Side-chain requirements of a minibinder for a Rhodospirillales aldolase

The site on this aldolase from Rhodospirillales poses a problem of mixed chemistry. Aromatic and aliphatic side chains lie among acidic and basic ones, on helices and an adjoining loop, so a binder must cover nonpolar surface while accommodating the charges around it. All structures and binding effects described here are computed, not measured.

Target sequence, possibly a single domain of the protein: MAADKTKSHTHEREHAHREEADFKRLARRNKLFGLWAAKELGYDGEAADAYARDVIYSDLDEPGEDDMFRKVTADFERHGKKVSRDTLMQKLAESMHKAEAEK

Starting binder, 90 residues: SEEELEENLFFAEILRHKILARIEKGKREGATPESVGGIGRVVALYLRIVATVIRMDPSYEEKLVRQATEATRKFEKFAKEFAAKEAAAQ

Here is the predicted structure of the unmutated complex.
């Protein structure tokens, strides 16, 4: 009984640490992705940081990244720019790679 | 470090937003046991990040505890209402 509880608590902590690491990795990815989009839209400094936060907040935890892509696409269109889904996917992948390397 | 503190403050802000937004989505569109459990795991992660921030800089304690208490209370109310609906449906 005590050994089973100890194993259960260790397994729970390992799972919780993995979930936290995954969250941080994705949050860093989404921030880098948002900063890329901000730069393309002409933002810098605090304005770029604020835009990146808006991008991150648009992610409502639906399957995939469609909420973020819809927001960024709409923002580009309001600035007279087009962006393809393939470009968005490429930049997201580059952001994920960078987020993983910085850890 | 100051960078690490700022990052964890940012993580806490994101997680708080996700908790509140997912509760509102569940109220609007309906919830499942899986989705309610998912919000609960986000709450647990949020509280761990809040504890980390307070350990790094105790001056944030009053603000973060107030925000965490509010988010946790809202989730607990939502989860209780969901459980009551599940029991009534059986």
């Amino acid at each position: 009984m005590a050994a089973d509880k100890t194993k259960s608590h260790t397994h729970e902590r390992e799972h919780a640490h993995r979930e936290e690491a995954d969250f941080k990795r994705l949050a860093r990815r989404n921030k880098l992705f948002g900063l890329w989009a901000a730069k393309e839209l002409g933002y810098d400094g605090e304005a770029a940081d604020a835009y990146a936060r808006d991008v991150i907040y648009s992610d409502l935890d639906e399957p995939g990244e469609d909420d973020m892509f819809r927001k960024v696409t709409a923002d580009f269109e309001r600035h007279g720019k087009k962006v393809s889904r393939d470009t968005l996917m490429q930049k997201l992948a580059e952001s994920m790679h960078k987020a993983e390397a910085e850890k | 470090s100051e960078e690490e503190l700022e990052e964890n403050l940012f993580f806490a802000e994101i997680l708080r937003h996700k908790i509140l937004a997912r509760i509102e989505k569940g109220k609007r569109e309906g919830a499942t046991p899986e989705s309610v459990g998912g919000i609960g795991r986000v709450v647990a992660l949020y509280l761990r990040i809040v504890a980390t921030v307070i350990r790094m800089d105790p001056s944030y304690e009053e603000k973060l505890v107030r925000q965490a208490t509010e988010a946790t209370r809202k989730f607990e109310k939502f989860a209780k209402e969901f459980a009551a609906k599940e029991a009534a449906a059986q």

The binder initially meets the target with its first and second helices. Each round makes one edit to the reference, the best design up to that point.

In round 1, p.Glu13Arg is expected to leave binding about as it is. Glu13, on the binder's first helix, hydrogen bonds to target Tyr57 and rests against it, whereas arginine only grazes that residue. Neither the hydrogen bond nor the negative charge appears essential, and the reference keeps glutamate.

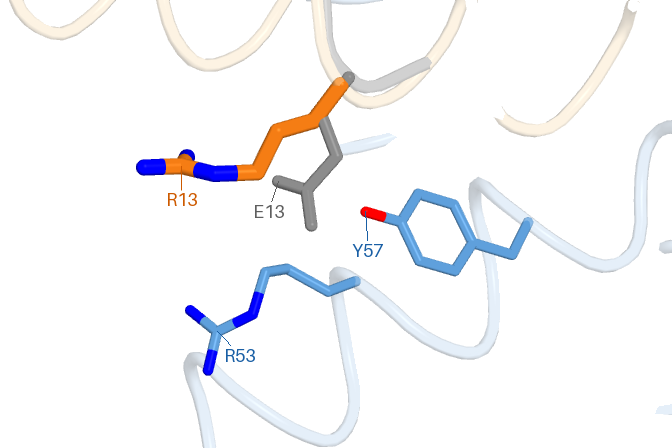
The p.Glu13Arg edit near target Arg53 and Tyr57, with the old side chain gray, the new one orange and target residues blue, as in every close-up. The close-ups each come from a single predicted structure, whose polar contacts are dashed; the text follows the consensus of the predictions, so the two can differ.

The interface after p.Leu45Trp, in round 2, is plausibly much less stable. Leu45, on the binder's second helix, lies against target Glu20 and Phe23. Tryptophan touches and hydrogen bonds to Glu20 but loses Phe23. New first-helix contacts with target Ala27, Leu60 and Asp61 do not compensate, which suggests that the bulky indole fits poorly where leucine covers the phenyl ring.

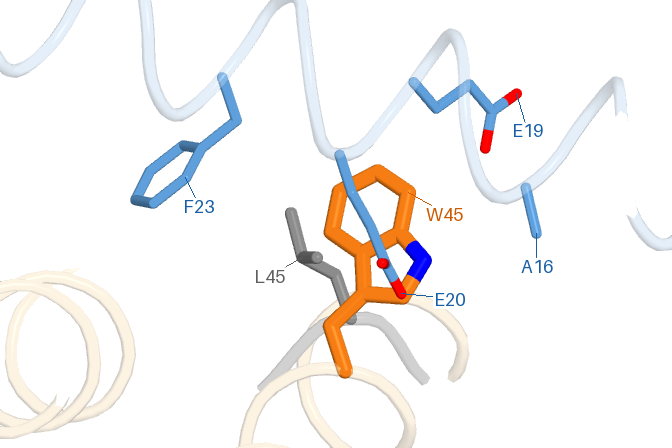
The p.Leu45Trp edit with target Ala16, Glu19, Glu20 and Phe23.

Round 3 examines p.Ala21Val, which does not appreciably move predicted binding. Ala21, on the binder's first helix, hardly reaches Leu60 in the target loop, while valine settles against it. The added nonpolar contact may be offset by valine's lower helix propensity, and alanine stays.

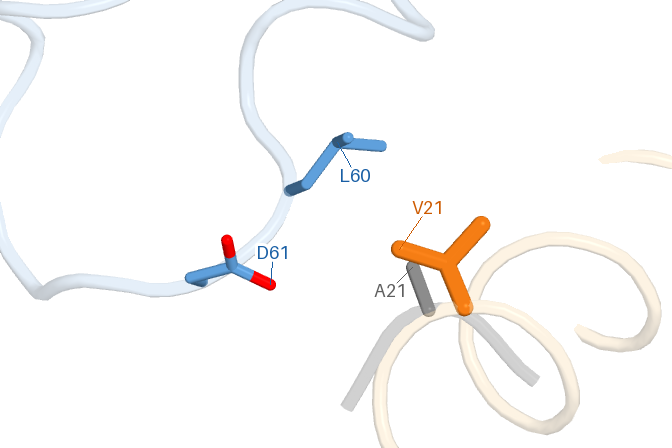
The p.Ala21Val edit beside target Leu60 and Asp61.

In round 4, the binder carrying p.Phe11Leu is predicted to fall far short of the reference in binding. Phe11, on the first helix, spans target Phe23, Lys24, Ala27 and Arg28. Leucine reaches only Phe23 and Lys24, and binder Phe10 also loses target Lys31. Nonpolar character alone seems insufficient, since this patch probably needs the breadth of a ring.

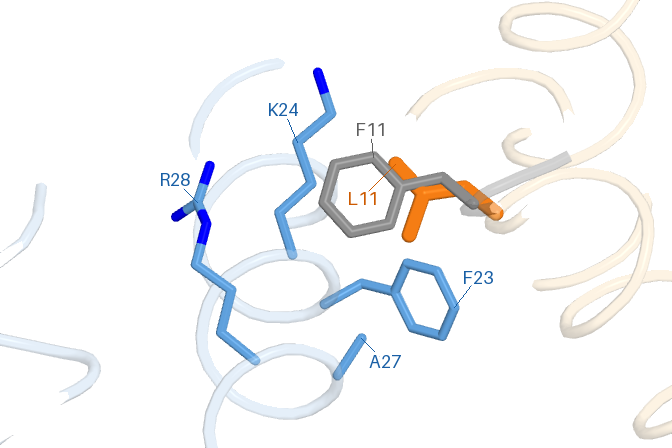
The p.Phe11Leu edit with target Phe23, Lys24, Ala27 and Arg28.

The complex formed with p.Leu15Tyr, in round 5, is likely much looser than the reference complex. Leu15, on the binder's first helix, sits against target Phe23. The tyrosine variant cannot be placed reliably on the target, so its contacts are unknown. Crowding by the larger ring and its polar hydroxyl is one possible cause.

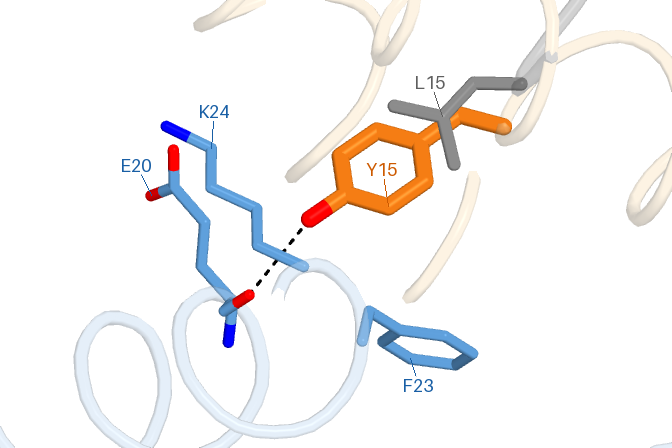
The p.Leu15Tyr edit near target Glu20, Phe23 and Lys24.

With the reference as the baseline, p.Ile14Met sharply lowers predicted affinity in round 6. Ile14, on the binder's first helix, bridges target Phe23 and Ile56. Methionine keeps both and extends to Tyr57, while binder Asn8 and Arg48 gain target Lys24 and Ala16, respectively. However, binder Phe10 loses target Lys31, and binder Glu13 loses Tyr57. The longer, flexible chain may unsettle packing that the compact, branched isoleucine supports.

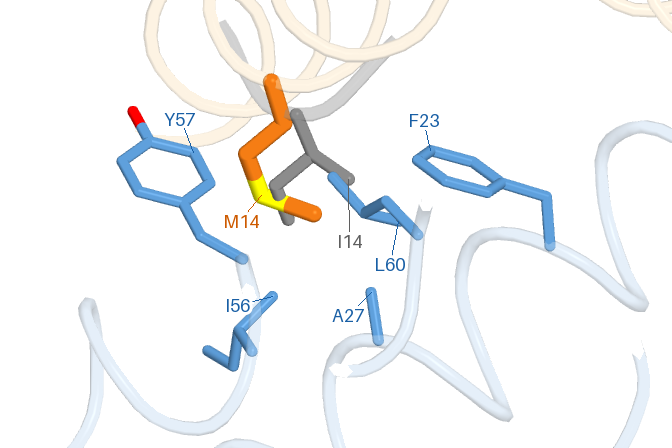
The p.Ile14Met edit among target Phe23, Ala27, Ile56, Tyr57 and Leu60.

In round 7, p.His17Arg is expected to improve binding, and it enters the reference. Both side chains lie against target Tyr57 from the binder's first helix, so the visible differences arise elsewhere. Binder Lys25 now touches target Asp61, and binder Arg28 forms a salt bridge with it. Against this, binder Glu13 loses its hydrogen bond to Tyr57, and binder Glu29 approaches the similarly charged target Glu62. Closer engagement of the acidic loop, perhaps helped by the added positive charge, may account for the gain.

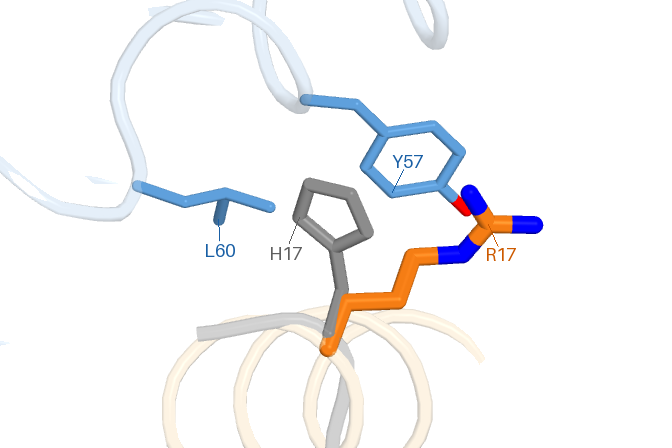
The p.His17Arg edit beside target Tyr57 and Leu60.

The interface after p.Glu7Tyr, in round 8, is plausibly far less stable. Glu7, near the start of the binder's first helix, forms a salt bridge with target Arg28. Tyrosine has no charge to sustain that pairing, a likely source of the loss, although the modelled complex is too uncertain for its contacts to be read.

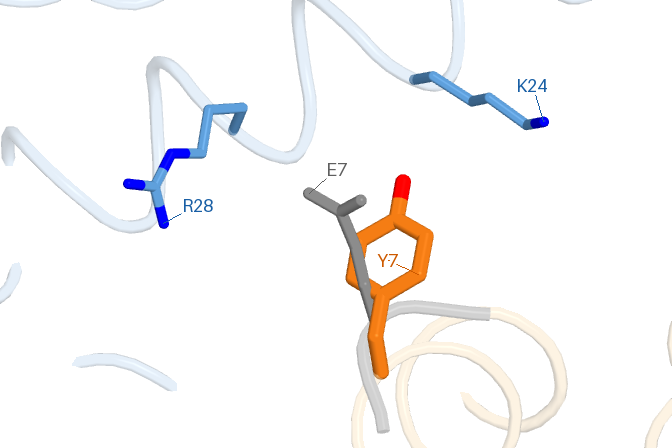
The p.Glu7Tyr edit near target Lys24 and Arg28.

Round 9 examines p.Arg17Tyr, which impairs predicted binding. Like arginine, tyrosine rests on target Tyr57, and the hydrogen bond from binder Glu13 to that residue even returns. The contacts therefore do not explain the decline. Since arginine fares better than both histidine and tyrosine, a flexible, positively charged chain may suit this position better than a ring. Arg17 is retained.

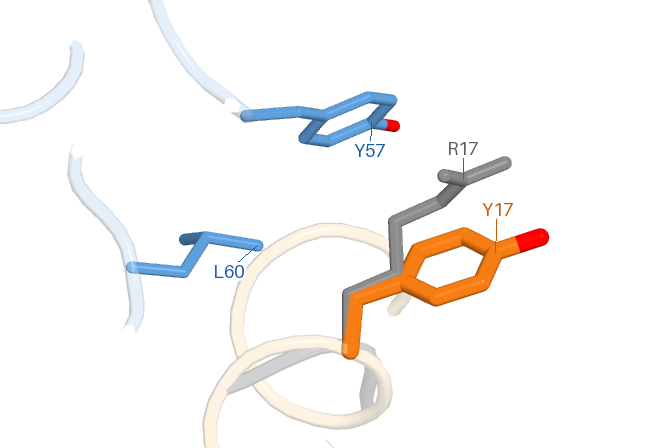
The p.Arg17Tyr edit beside target Tyr57 and Leu60.

In round 10, the binder carrying p.Phe10Met roughly matches the reference in predicted binding. Phe10, on the first helix, covers target Lys31, Arg53 and Ile56, of which methionine keeps only Lys31. Binder Ile14, Lys18 and Ala21 gain contacts with target Tyr57, the Asp59 backbone and Leu60, respectively, while binder Arg22, Lys25 and Arg28 lose target Asp61. These shifts may balance out, and phenylalanine remains.

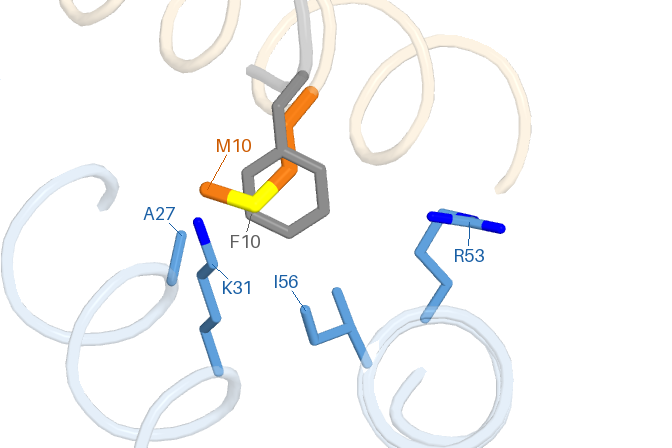
The p.Phe10Met edit with target Ala27, Lys31, Arg53 and Ile56.

The complex formed with p.Glu7Gly, in round 11, is likely much looser than that of the reference. The salt bridge to target Arg28 disappears, and glycine makes no lasting contact in its place. Binder Phe10 also exchanges target Lys31 for Tyr57. Glycine may weaken the helix, but large losses with both a bulky and a minimal replacement point to the missing carboxylate as the shared cause.

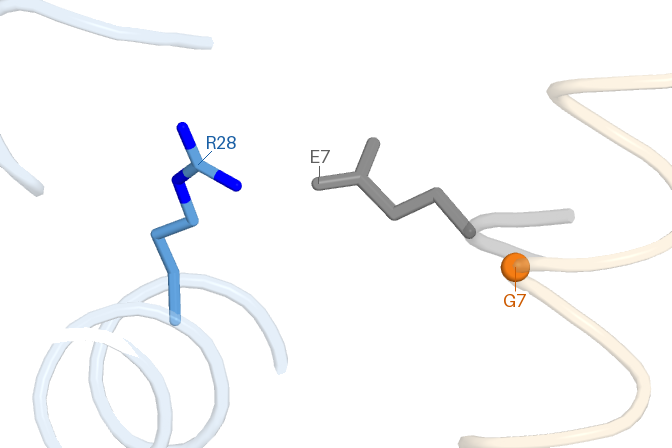
The p.Glu7Gly edit opposite target Arg28.

Measured against the reference, p.Ser59Glu keeps computed affinity near baseline in round 12. This position lies on the binder's third helix, where neither serine nor glutamate makes a persistent contact with the target. The added charge presumably has no partner across the interface, and the edit is not adopted.

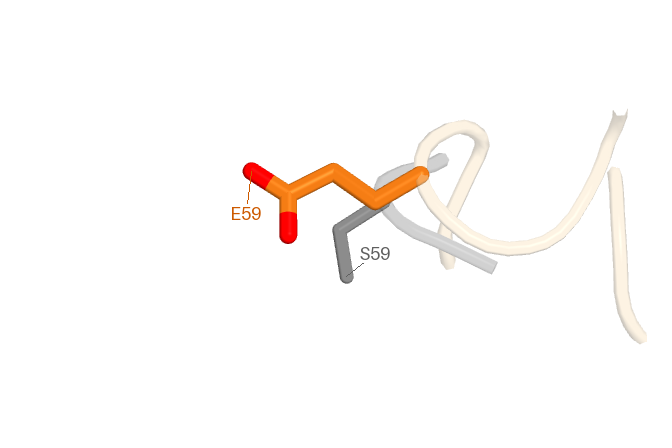
The p.Ser59Glu edit, with no target residue close enough to be drawn.

In round 13, p.Glu13Gly is expected to weaken binding. In the current reference, binder Glu13 rests on target Tyr57 without a hydrogen bond, and glycine gives up that contact. Because arginine is tolerated in round 1 with very little contact, the cost may come mainly from placing a flexible glycine within the first helix. Glutamate stays.

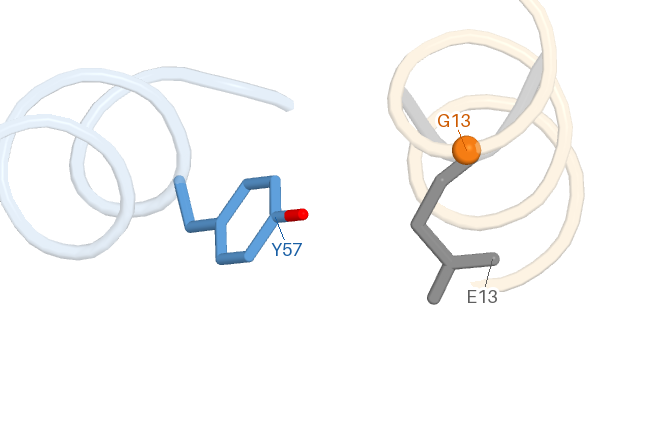
The p.Glu13Gly edit near target Tyr57.

The interface after p.Lys18Met, in round 14, is plausibly more stable, and this design becomes the reference. From the binder's first helix, both lysine and methionine meet target Leu60, but methionine does so without bringing a charge to a nonpolar partner. Binder Ala21 gains target Leu60 and Asp61, binder Arg22 gains target Glu62, and binder Glu29 no longer lies close to that acid. A better match to Leu60 may help the helix settle along the loop.

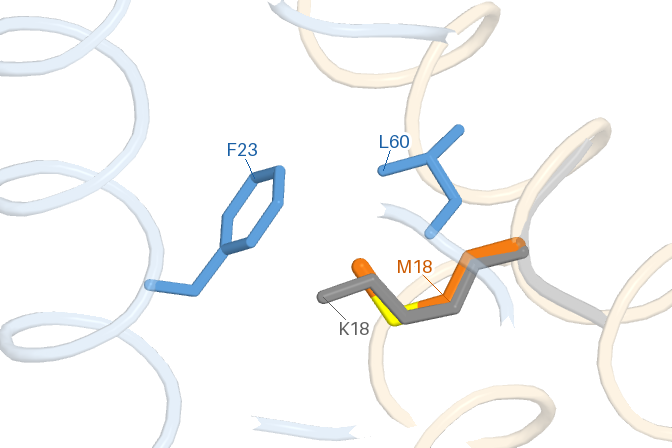
The p.Lys18Met edit with target Phe23 and Leu60.

Round 15 examines p.Leu45Ala, which severely impairs predicted binding. Alanine still touches target Glu20 and Phe23, though it has much less surface to bury than leucine. Binder Val42 gains Phe23, but binder Ile14 loses it and binder Phe10 loses target Lys31. Together with the tryptophan result, this suggests that position 45 needs an intermediate size to support the packing around Phe23.

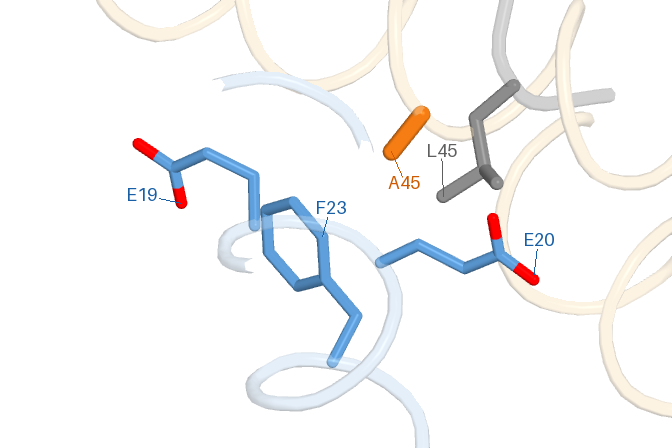
The p.Leu45Ala edit with target Glu19, Glu20 and Phe23.

In round 16, the binder carrying p.Met18Arg is predicted to bind less well than the reference. Methionine lies firmly against target Leu60, whereas arginine only brushes Phe23, Asp59 and Leu60. Binder Phe10, Ala21 and Arg22 also lose target Lys31, Asp61 and Pro63, respectively. With lysine and arginine both behind methionine, this position appears to prefer an uncharged, nonpolar chain despite the acids nearby.

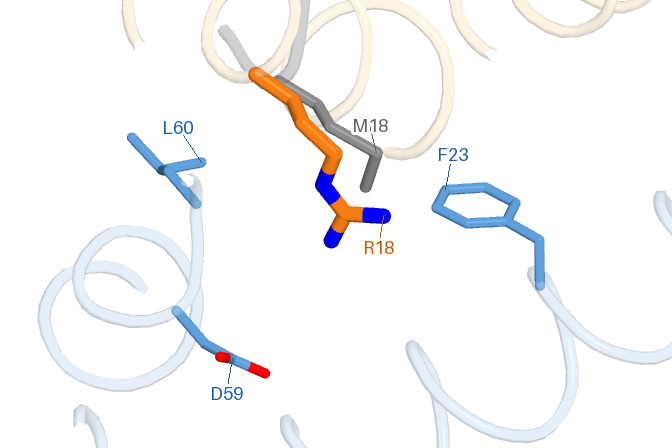
The p.Met18Arg edit near target Phe23, Asp59 and Leu60.

The best design overall carries p.His17Arg and p.Lys18Met. It is predicted to bind far better than the starting binder, and its interface is modelled with confidence.

Final sequence: SEEELEENLFFAEILRRMILARIEKGKREGATPESVGGIGRVVALYLRIVATVIRMDPSYEEKLVRQATEATRKFEKFAKEFAAKEAAAQ

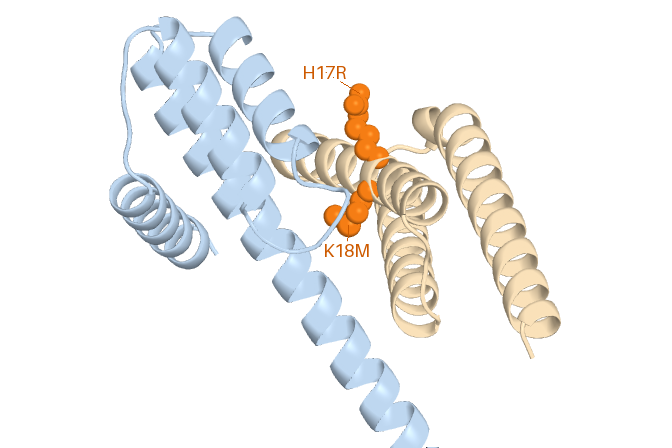
The whole final complex, with the target pale blue, the binder pale orange and the side chains that differ from the start as orange spheres.

For this target, the predictions favor a closely fitted nonpolar core around its Phe23, built from binder Phe11, Ile14, Leu15 and Leu45. They call for a broad ring at position 11, a compact branched chain at 14, and leucine-sized chains at 15 and 45. Every replacement tried in this core carries a large predicted penalty, whether the side chain is larger, smaller or more flexible.

Around the core, the predictions favor an acid at binder position 7 for target Arg28, arginine at 17 against target Tyr57, and methionine at 18 against target Leu60. Binder Arg22, Lys25 and Arg28 line the target's acidic loop, and binder Arg41 and Arg48 pair with target Glu19 and Glu20, although none is tested by an edit. Binder positions 10, 13, 21 and 59 tolerate some change, without predicted gain. The changes to avoid are reshaping the core, removing the acid at 7, and placing glycine at 13, a ring at 17 or a positive charge at 18.